# Editing a nanobody against an S24/S26 family peptidase

Target, an S24/S26 family peptidase: MLKTIIDNDTFFEVVKTELAHNKTVSFKVKGQSMWPFYHDGLTTVLVSSATSLKKYDVVLANYQGKVILHRIIQIQGDSITLRGDATFRKEVVSVKEVFAKVVEHQTKKTIPSNQIRYRFKVWLWVHNPLRKPFIRLRSIK

Starting nanobody, numbered sequentially along its chain: DVQLVESGGGLVQPGGSLRLSCAASESLASTEFMAWYRQGPGEQRELVAVISFSGHSKYADSVKGRFTISRDNAKNMVYLLMSNLRPEDTAVYYCNRYNDTPWGQGTQVTVSS

Co-folded model of the target and the binder:
Amino acid sequence: MLKTIIDNDTFFEVVKTELAHNKTVSFKVKGQSMWPFYHDGLTTVLVSSATSLKKYDVVLANYQGKVILHRIIQIQGDSITLRGDATFRKEVVSVKEVFAKVVEHQTKKTIPSNQIRYRFKVWLWVHNPLRKPFIRLRSIK
Amino acid sequence: DVQLVESGGGLVQPGGSLRLSCAASESLASTEFMAWYRQGPGEQRELVAVISFSGHSKYADSVKGRFTISRDNAKNMVYLLMSNLRPEDTAVYYCNRYNDTPWGQGTQVTVSS
Repeated sequence: MLKTIIDNDTFFEVVKTELAHNKTVSFKVKGQSMWPFYHDGLTTVLVSSATSLKKYDVVLANYQGKVILHRIIQIQGDSITLRGDATFRKEVVSVKEVFAKVVEHQTKKTIPSNQIRYRFKVWLWVHNPLRKPFIRLRSIK
Repeated sequence: DVQLVESGGGLVQPGGSLRLSCAASESLASTEFMAWYRQGPGEQRELVAVISFSGHSKYADSVKGRFTISRDNAKNMVYLLMSNLRPEDTAVYYCNRYNDTPWGQGTQVTVSS
């Protein structure tokens, strides 16, 4: 918990700096909050600046003094609601707190964020009535 | 998989300087972020500095202005120049790709009068 928070702050500052000078930046994700689409220590994401945000984009955002990598589940004006694919709590942030979006990810093969098959799988997961049971079963571990 | 060998540690007096080196067993050309970490006795490993492939770097607040991370992509080397060392900088220092395993043996830095 503490170790992750310390690593998060310093690392994401270099990501912000790199995005200011380059179009995209890649890094390996850490944590379980984006299961089943991202896998801890295995999935690499490619992020770009946070322009043209759409529902179900995965974004980097500042939230309560830390950086999170979560999915947009609702956009209302300047207010963006986020949730991890494997979490239950929602996070509400201003659009100005979103500083990057995922444009592709790779665990085994590269999957662009705009791929229709991927977007359909995301839609199925977000609306799955068994989502919470699946998350709970995985976390019993 | 990637082997990283840290070196350059030692015993130094407060206010002194050391330069740590990290040699990679394979090319770092595809590695976007390299980092130095440290772990003091009974403490958790903490990120000290991170550097992107293009050379942009950031530091933990505890070492800002005193430590400098650099990388030589042609030689597959990463460095940590530590200046104005303090007793609280005493730790085993590790080099790694950001958010990766496994860890090397590290190099011990001891700051003591």

All structures and changes in binding described here are computed, and none has been checked by experiment.

## S52->W

The binder's S52, in CDR2, rests against target E18 and hydrogen-bonds to it. What happens with tryptophan here?

Result: Predicted affinity falls sharply, and the starting design remains the parent. The mutant has no reliable placement on the target, suggesting that an indole cannot fit where the small serine sits.

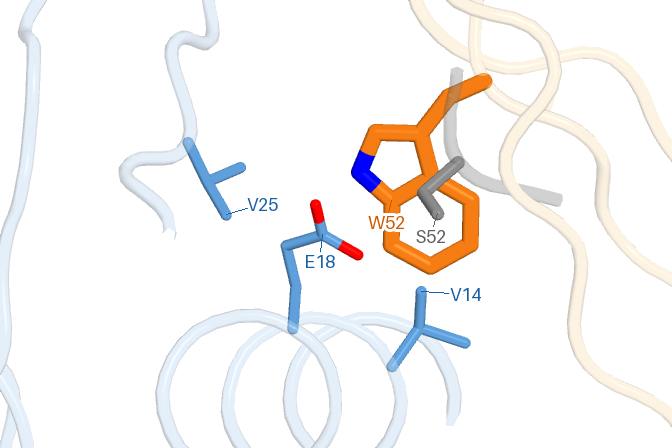
S52->W near target V14, E18 and V25, with the old side chain gray, the new one orange and target residues blue. Each close-up shows one of several predicted models, with close polar atoms joined by dashes; the discussion ignores those that don't recur across predictions.

## Y59->F

Binder Y59, in CDR2, only grazes target T10. Does removing its hydroxyl matter?

Result: Predicted affinity is essentially unchanged, so tyrosine stays. Phenylalanine grazes T10 too, while binder L47 loses contact with target D7. The hydroxyl seems to contribute little.

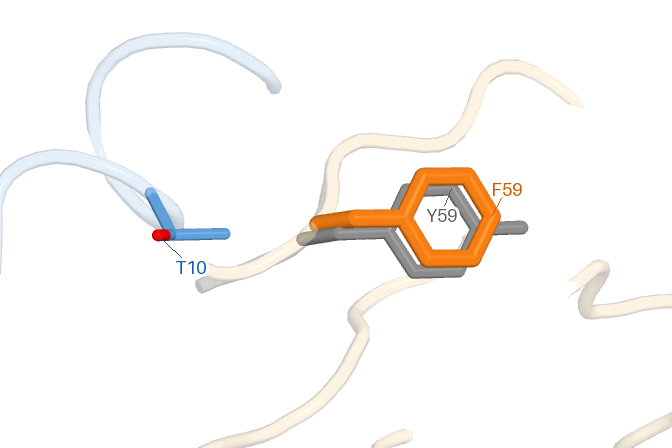
Y59->F beside target T10.

## S54->Y

In CDR2, binder S54 hydrogen-bonds to target E18. How does the much larger tyrosine fare?

Result: The modelled interface improves, and this mutant becomes the parent. Y54 trades the hydrogen bond for packing against target K23. In CDR1, binder T31 gains contact with target T24 and V25 and a backbone-to-backbone bond with S26, while binder E32 no longer sits near the like-charged target E18. These indirect changes may matter more than the ring's own contact.

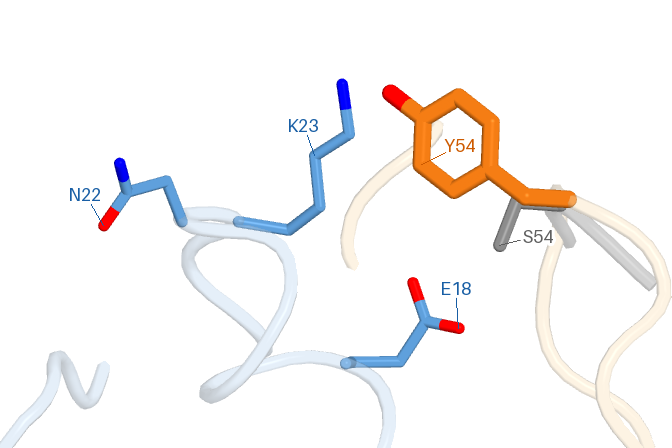
S54->Y with target E18, N22 and K23.

## T101->D

Binder T101, in CDR3, has no consistent contact with the target. What does aspartate do there?

Result: The mutant is expected to be a much weaker binder and is dropped. No dependable bound arrangement emerges. The contacts do not explain this, though a negative charge beside binder D100 might disturb the loop.

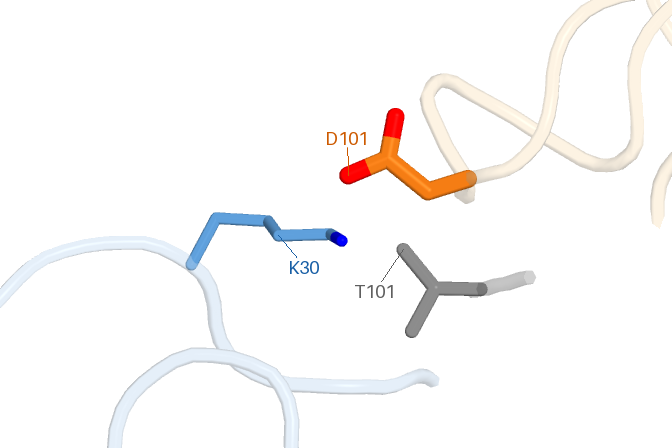
T101->D with target K30.

## Y98->F

The ring of binder Y98, in CDR3, lies against target F11. What if it loses its hydroxyl?

Result: Predicted affinity falls, and the parent keeps tyrosine. Phenylalanine still meets F11, but binder V50 loses its packing on target V14. The hydroxyl may help seat the binder, although it has no evident bonding partner on the target.

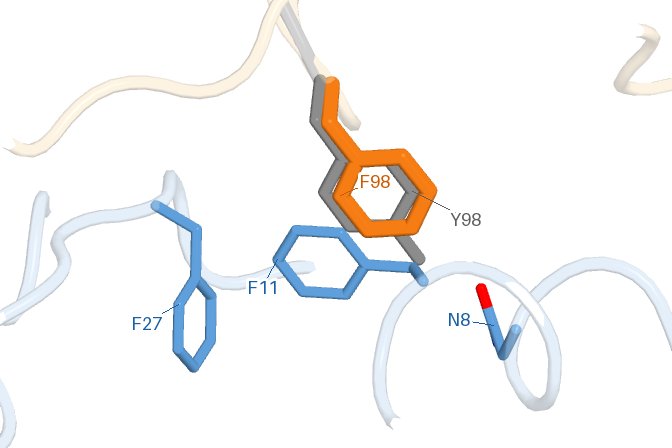
Y98->F among target N8, F11 and F27.

## Y98->H

What if the same binder tyrosine, resting on target F11, becomes a smaller, more polar histidine?

Result: The modelled interface deteriorates badly, and the edit is discarded. H98 still touches F11, but the binder shifts. Its Y54 picks up target N22, while its T31 loses the packing on target T24 and V25 and the backbone bond to S26. Histidine is probably a poorer match for this hydrophobic spot.

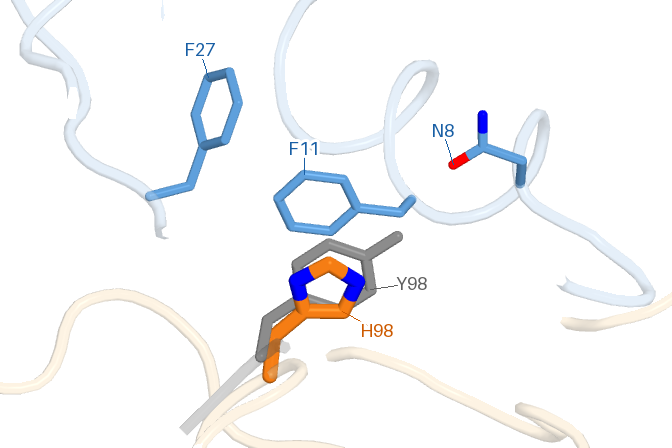
Y98->H among target N8, F11 and F27.

## T31->I

Binder T31, in CDR1, touches target T24, V25, S26 and L46, bonding to S26 through both backbone and side chain. How does isoleucine, also branched but nonpolar, compare?

Result: Predicted affinity drops steeply, so threonine stays. The mutant finds no convincing position on the target. Isoleucine lacks the bonding hydroxyl, and its extra bulk may keep the loop from reaching the target strand.

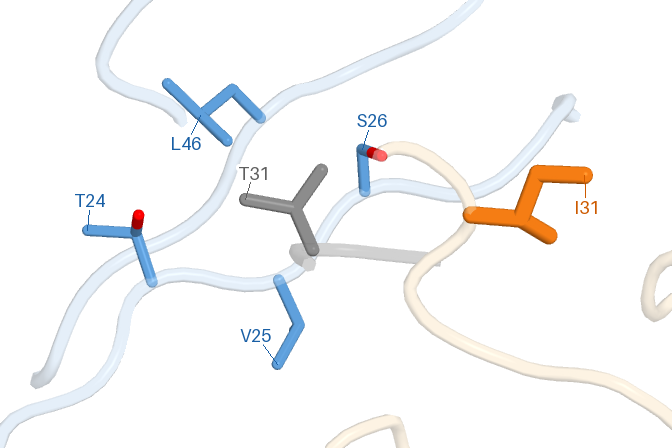
T31->I, overlaid on the parent's pose, with target T24, V25, S26 and L46.

## E32->D

Binder E32, also in CDR1, just brushes target S26. What comes of shortening it while keeping the charge?

Result: This mutant is expected to be a stronger binder and becomes the parent. D32 packs against target V25 and hydrogen-bonds to the backbone and side chain of S26. Binder Y54 gains contact with target E18, although binder T31 gives up target T24, V25 and its backbone bond to S26. The shorter side chain probably places the carboxylate better for bonding to the strand.

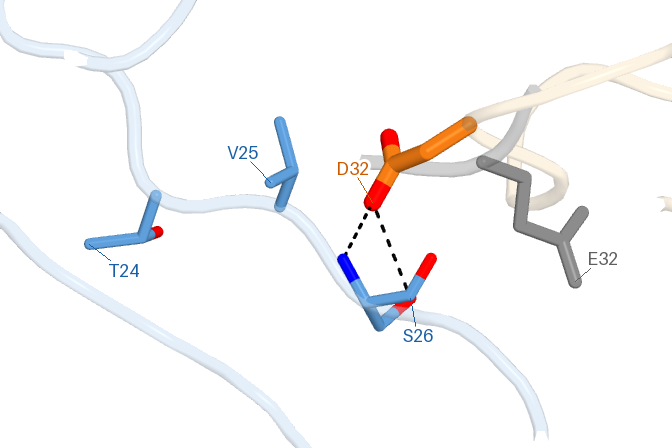
E32->D beside target T24, V25 and S26.

## F33->I

Binder F33, in CDR1, covers a hydrophobic patch formed by target F11, V14, V15 and V25. What happens when isoleucine replaces the ring?

Result: Predicted affinity rises, and the edit is carried forward. I33 keeps all of the patch but V15, and the binder shifts. Its T31 regains target T24, V25 and the backbone bond to S26. Binder D32 retains only its bond to the S26 side chain, and binder Y54 leaves target E18. A more compact hydrophobic residue may let CDR1 settle better along the strand.

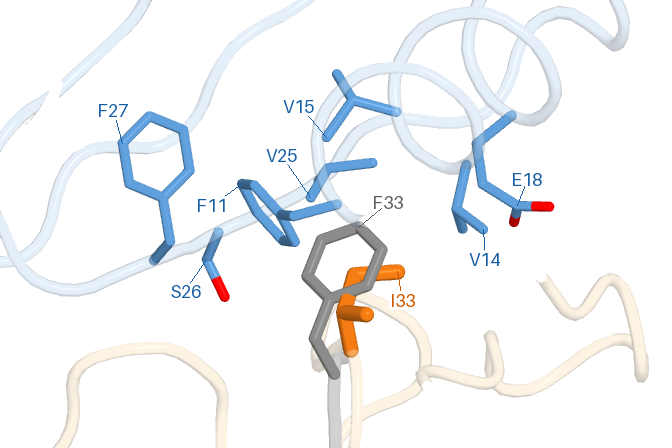
F33->I facing target F11, V14, V15, V25 and F27.

## N99->E

In CDR3, binder N99 hydrogen-bonds to the backbone of target K28 and lies against both K28 and K30. How does glutamate fare beside these lysines?

Result: The modelled interface deteriorates, and asparagine stays. E99 keeps only the K30 contact. Unlike an amide, a carboxylate cannot donate a hydrogen bond, and the lost backbone bond likely outweighs any attraction between charges.

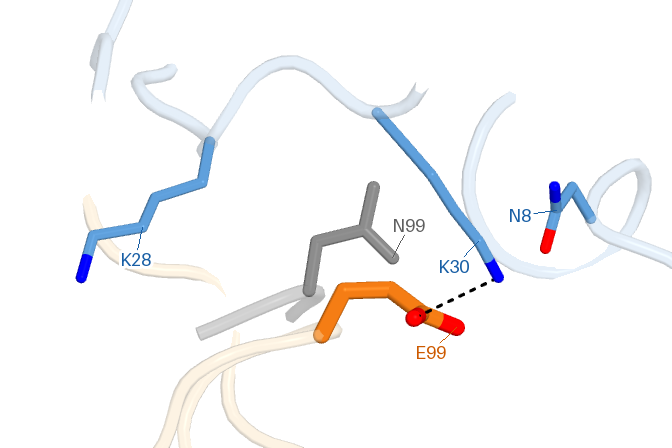
N99->E with target N8, K28 and K30.

## Y54->H

Binder Y54 leans on target K23. What changes with histidine at this CDR2 position?

Result: Predicted affinity holds about level, and the parent is retained. H54 touches K23 and also packs against and hydrogen-bonds to target E18, while binder L47 gains target D7. The added contacts bring no clear benefit, perhaps because polar groups must shed water to make them.

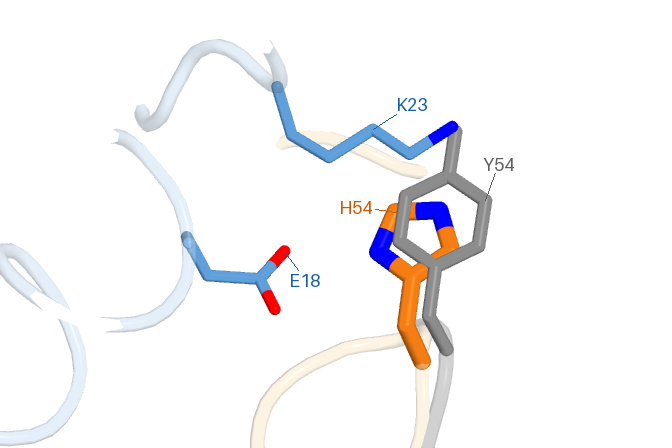
Y54->H near target E18 and K23.

## S52->T

Binder S52 still touches and hydrogen-bonds to target E18. What does the extra methyl group of threonine do?

Result: A weaker binder is expected, so serine stays. T52 preserves the E18 contacts and adds target V14, and the backbone of binder T31 gains a bond to target S26. These contacts do not account for the decline, but together with the tryptophan mutant it suggests a site with little spare room.

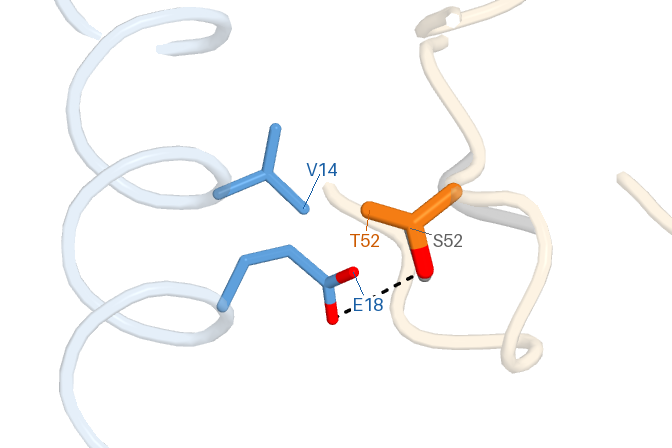
S52->T beside target V14 and E18.

## T31->L

Binder T31 now sits against target T24, V25 and L46, with backbone and side-chain bonds to S26. How does leucine compare?

Result: The modelled interface deteriorates severely, and the edit is dropped. As with isoleucine, no trustworthy complex emerges. Both replacements add bulk and remove the hydroxyl, so either change could be responsible.

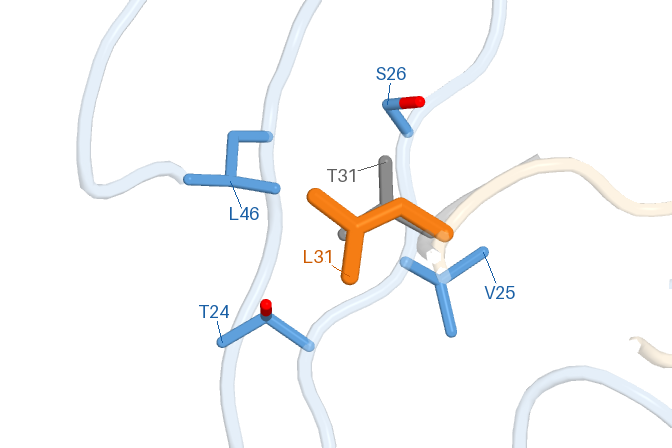
T31->L with target T24, V25, S26 and L46.

## D32->G

Binder D32 hydrogen-bonds to target S26. What if its side chain is removed altogether?

Result: Predicted affinity falls a long way, and the parent keeps aspartate. The mutant cannot be placed with confidence. Glycine gives up the side-chain bond and probably makes CDR1 more flexible as well.

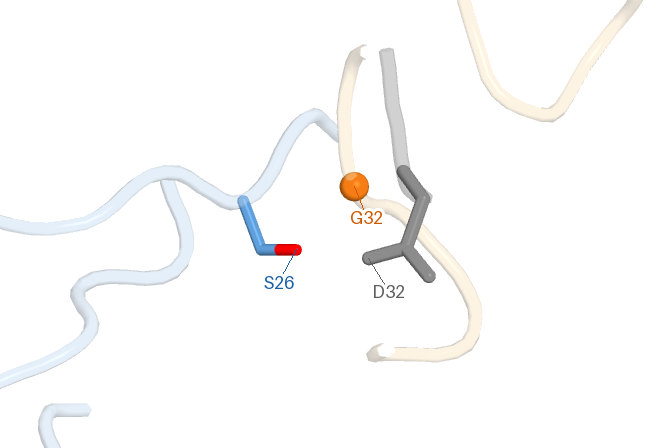
D32->G beside target S26.

## Y98->R

In the current parent, binder Y98 contacts target N8 and F11. What does a long, positively charged arginine do in its place?

Result: The mutant is expected to bind more weakly and is set aside. R98 touches target S26 and pairs backbones with K28, but brings its charge close to that lysine. Binder I33, L47 and D100 gain packing on target V15, F11 and K28, respectively. Meanwhile, binder D32 loses its bond to S26, and binder N99 its hold on K28. Repulsion and the missing ring plausibly outweigh the gains.

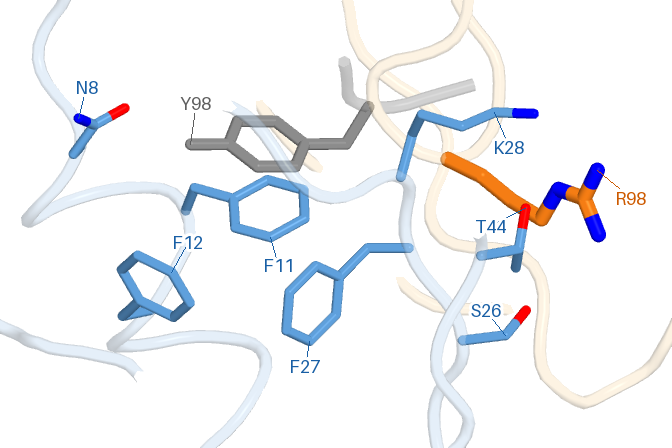
Y98->R among target N8, F11, S26 and K28.

## K58->G

Binder K58, in CDR2, lies along the target helix at T10, E13 and V14. What follows when it becomes glycine?

Result: The modelled interface improves, making this mutant the parent. G58 only skims T10 and V14, and binder I33 loses V14, but the backbone of binder Y59 now hydrogen-bonds to target T10. Removing the long side chain may let the main chain approach the helix.

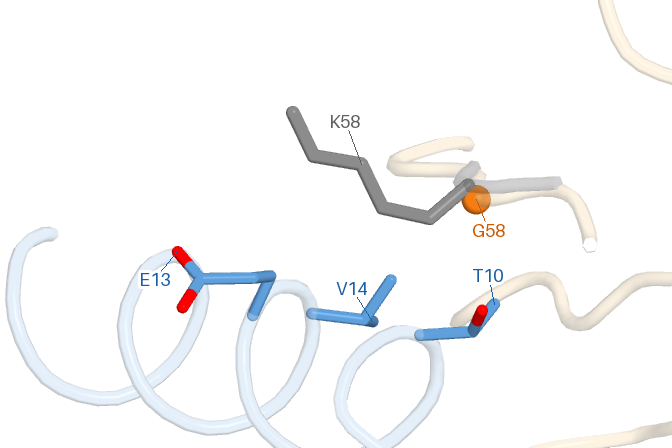
K58->G along target T10, E13 and V14.

## Y54->S

Binder Y54 still rests on target K23. What happens if the original serine returns in this parent?

Result: Predicted affinity barely moves, and tyrosine is kept. S54 bonds to target E18 again, and binder L47 loses contact with target T10. Tyrosine's earlier advantage seems to have depended on surroundings that later edits changed.

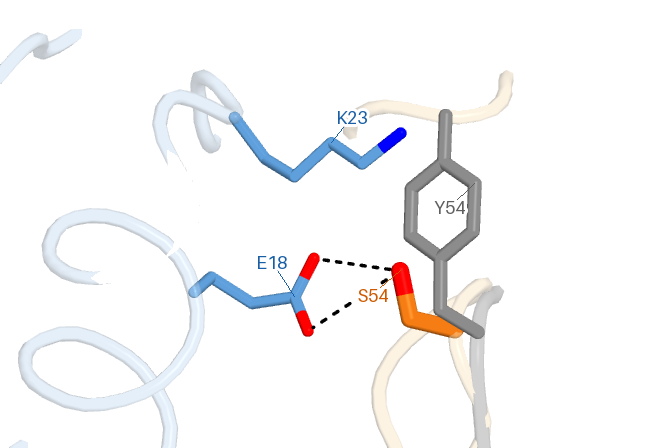
Y54->S near target E18 and K23.

## E32->D + F33->I + S54->Y + K58->G

The best design overall carries these four edits and is expected to be a much stronger binder than the starting nanobody.

Final sequence: DVQLVESGGGLVQPGGSLRLSCAASESLASTDIMAWYRQGPGEQRELVAVISFYGHSGYADSVKGRFTISRDNAKNMVYLLMSNLRPEDTAVYYCNRYNDTPWGQGTQVTVSS

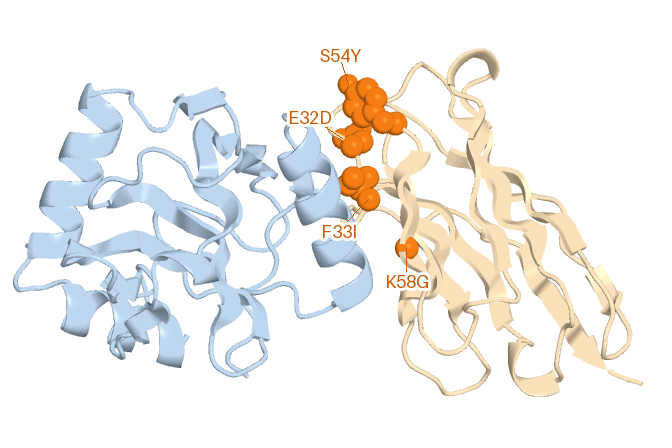
The final complex, with the target pale blue, the binder pale orange and the side chains that differ from the start as orange spheres.

## What does this target want from a binder?

Along the target strand at V25 and S26, the predictions favor short, polar side chains: binder T31, which also pairs backbones with S26, and binder D32. On the hydrophobic patch around target F11, they favor a compact isoleucine at binder position 33 and tyrosine at 98.

Against the target helix, the favored design bonds to E18 through binder S52 and H56 and packs on T10 through binder L47 and V50. Glycine at binder position 58 appears to make room for a backbone bond, while position 54 is tolerant in the later parents. Target K28 is held by a hydrogen bond from binder N99 and a salt bridge from binder D100.

In the binder, the predictions argue against larger hydrophobic residues at 31, glycine at 32, added bulk at 52, phenylalanine, histidine or arginine at 98, and new negative charges at 99 or 101.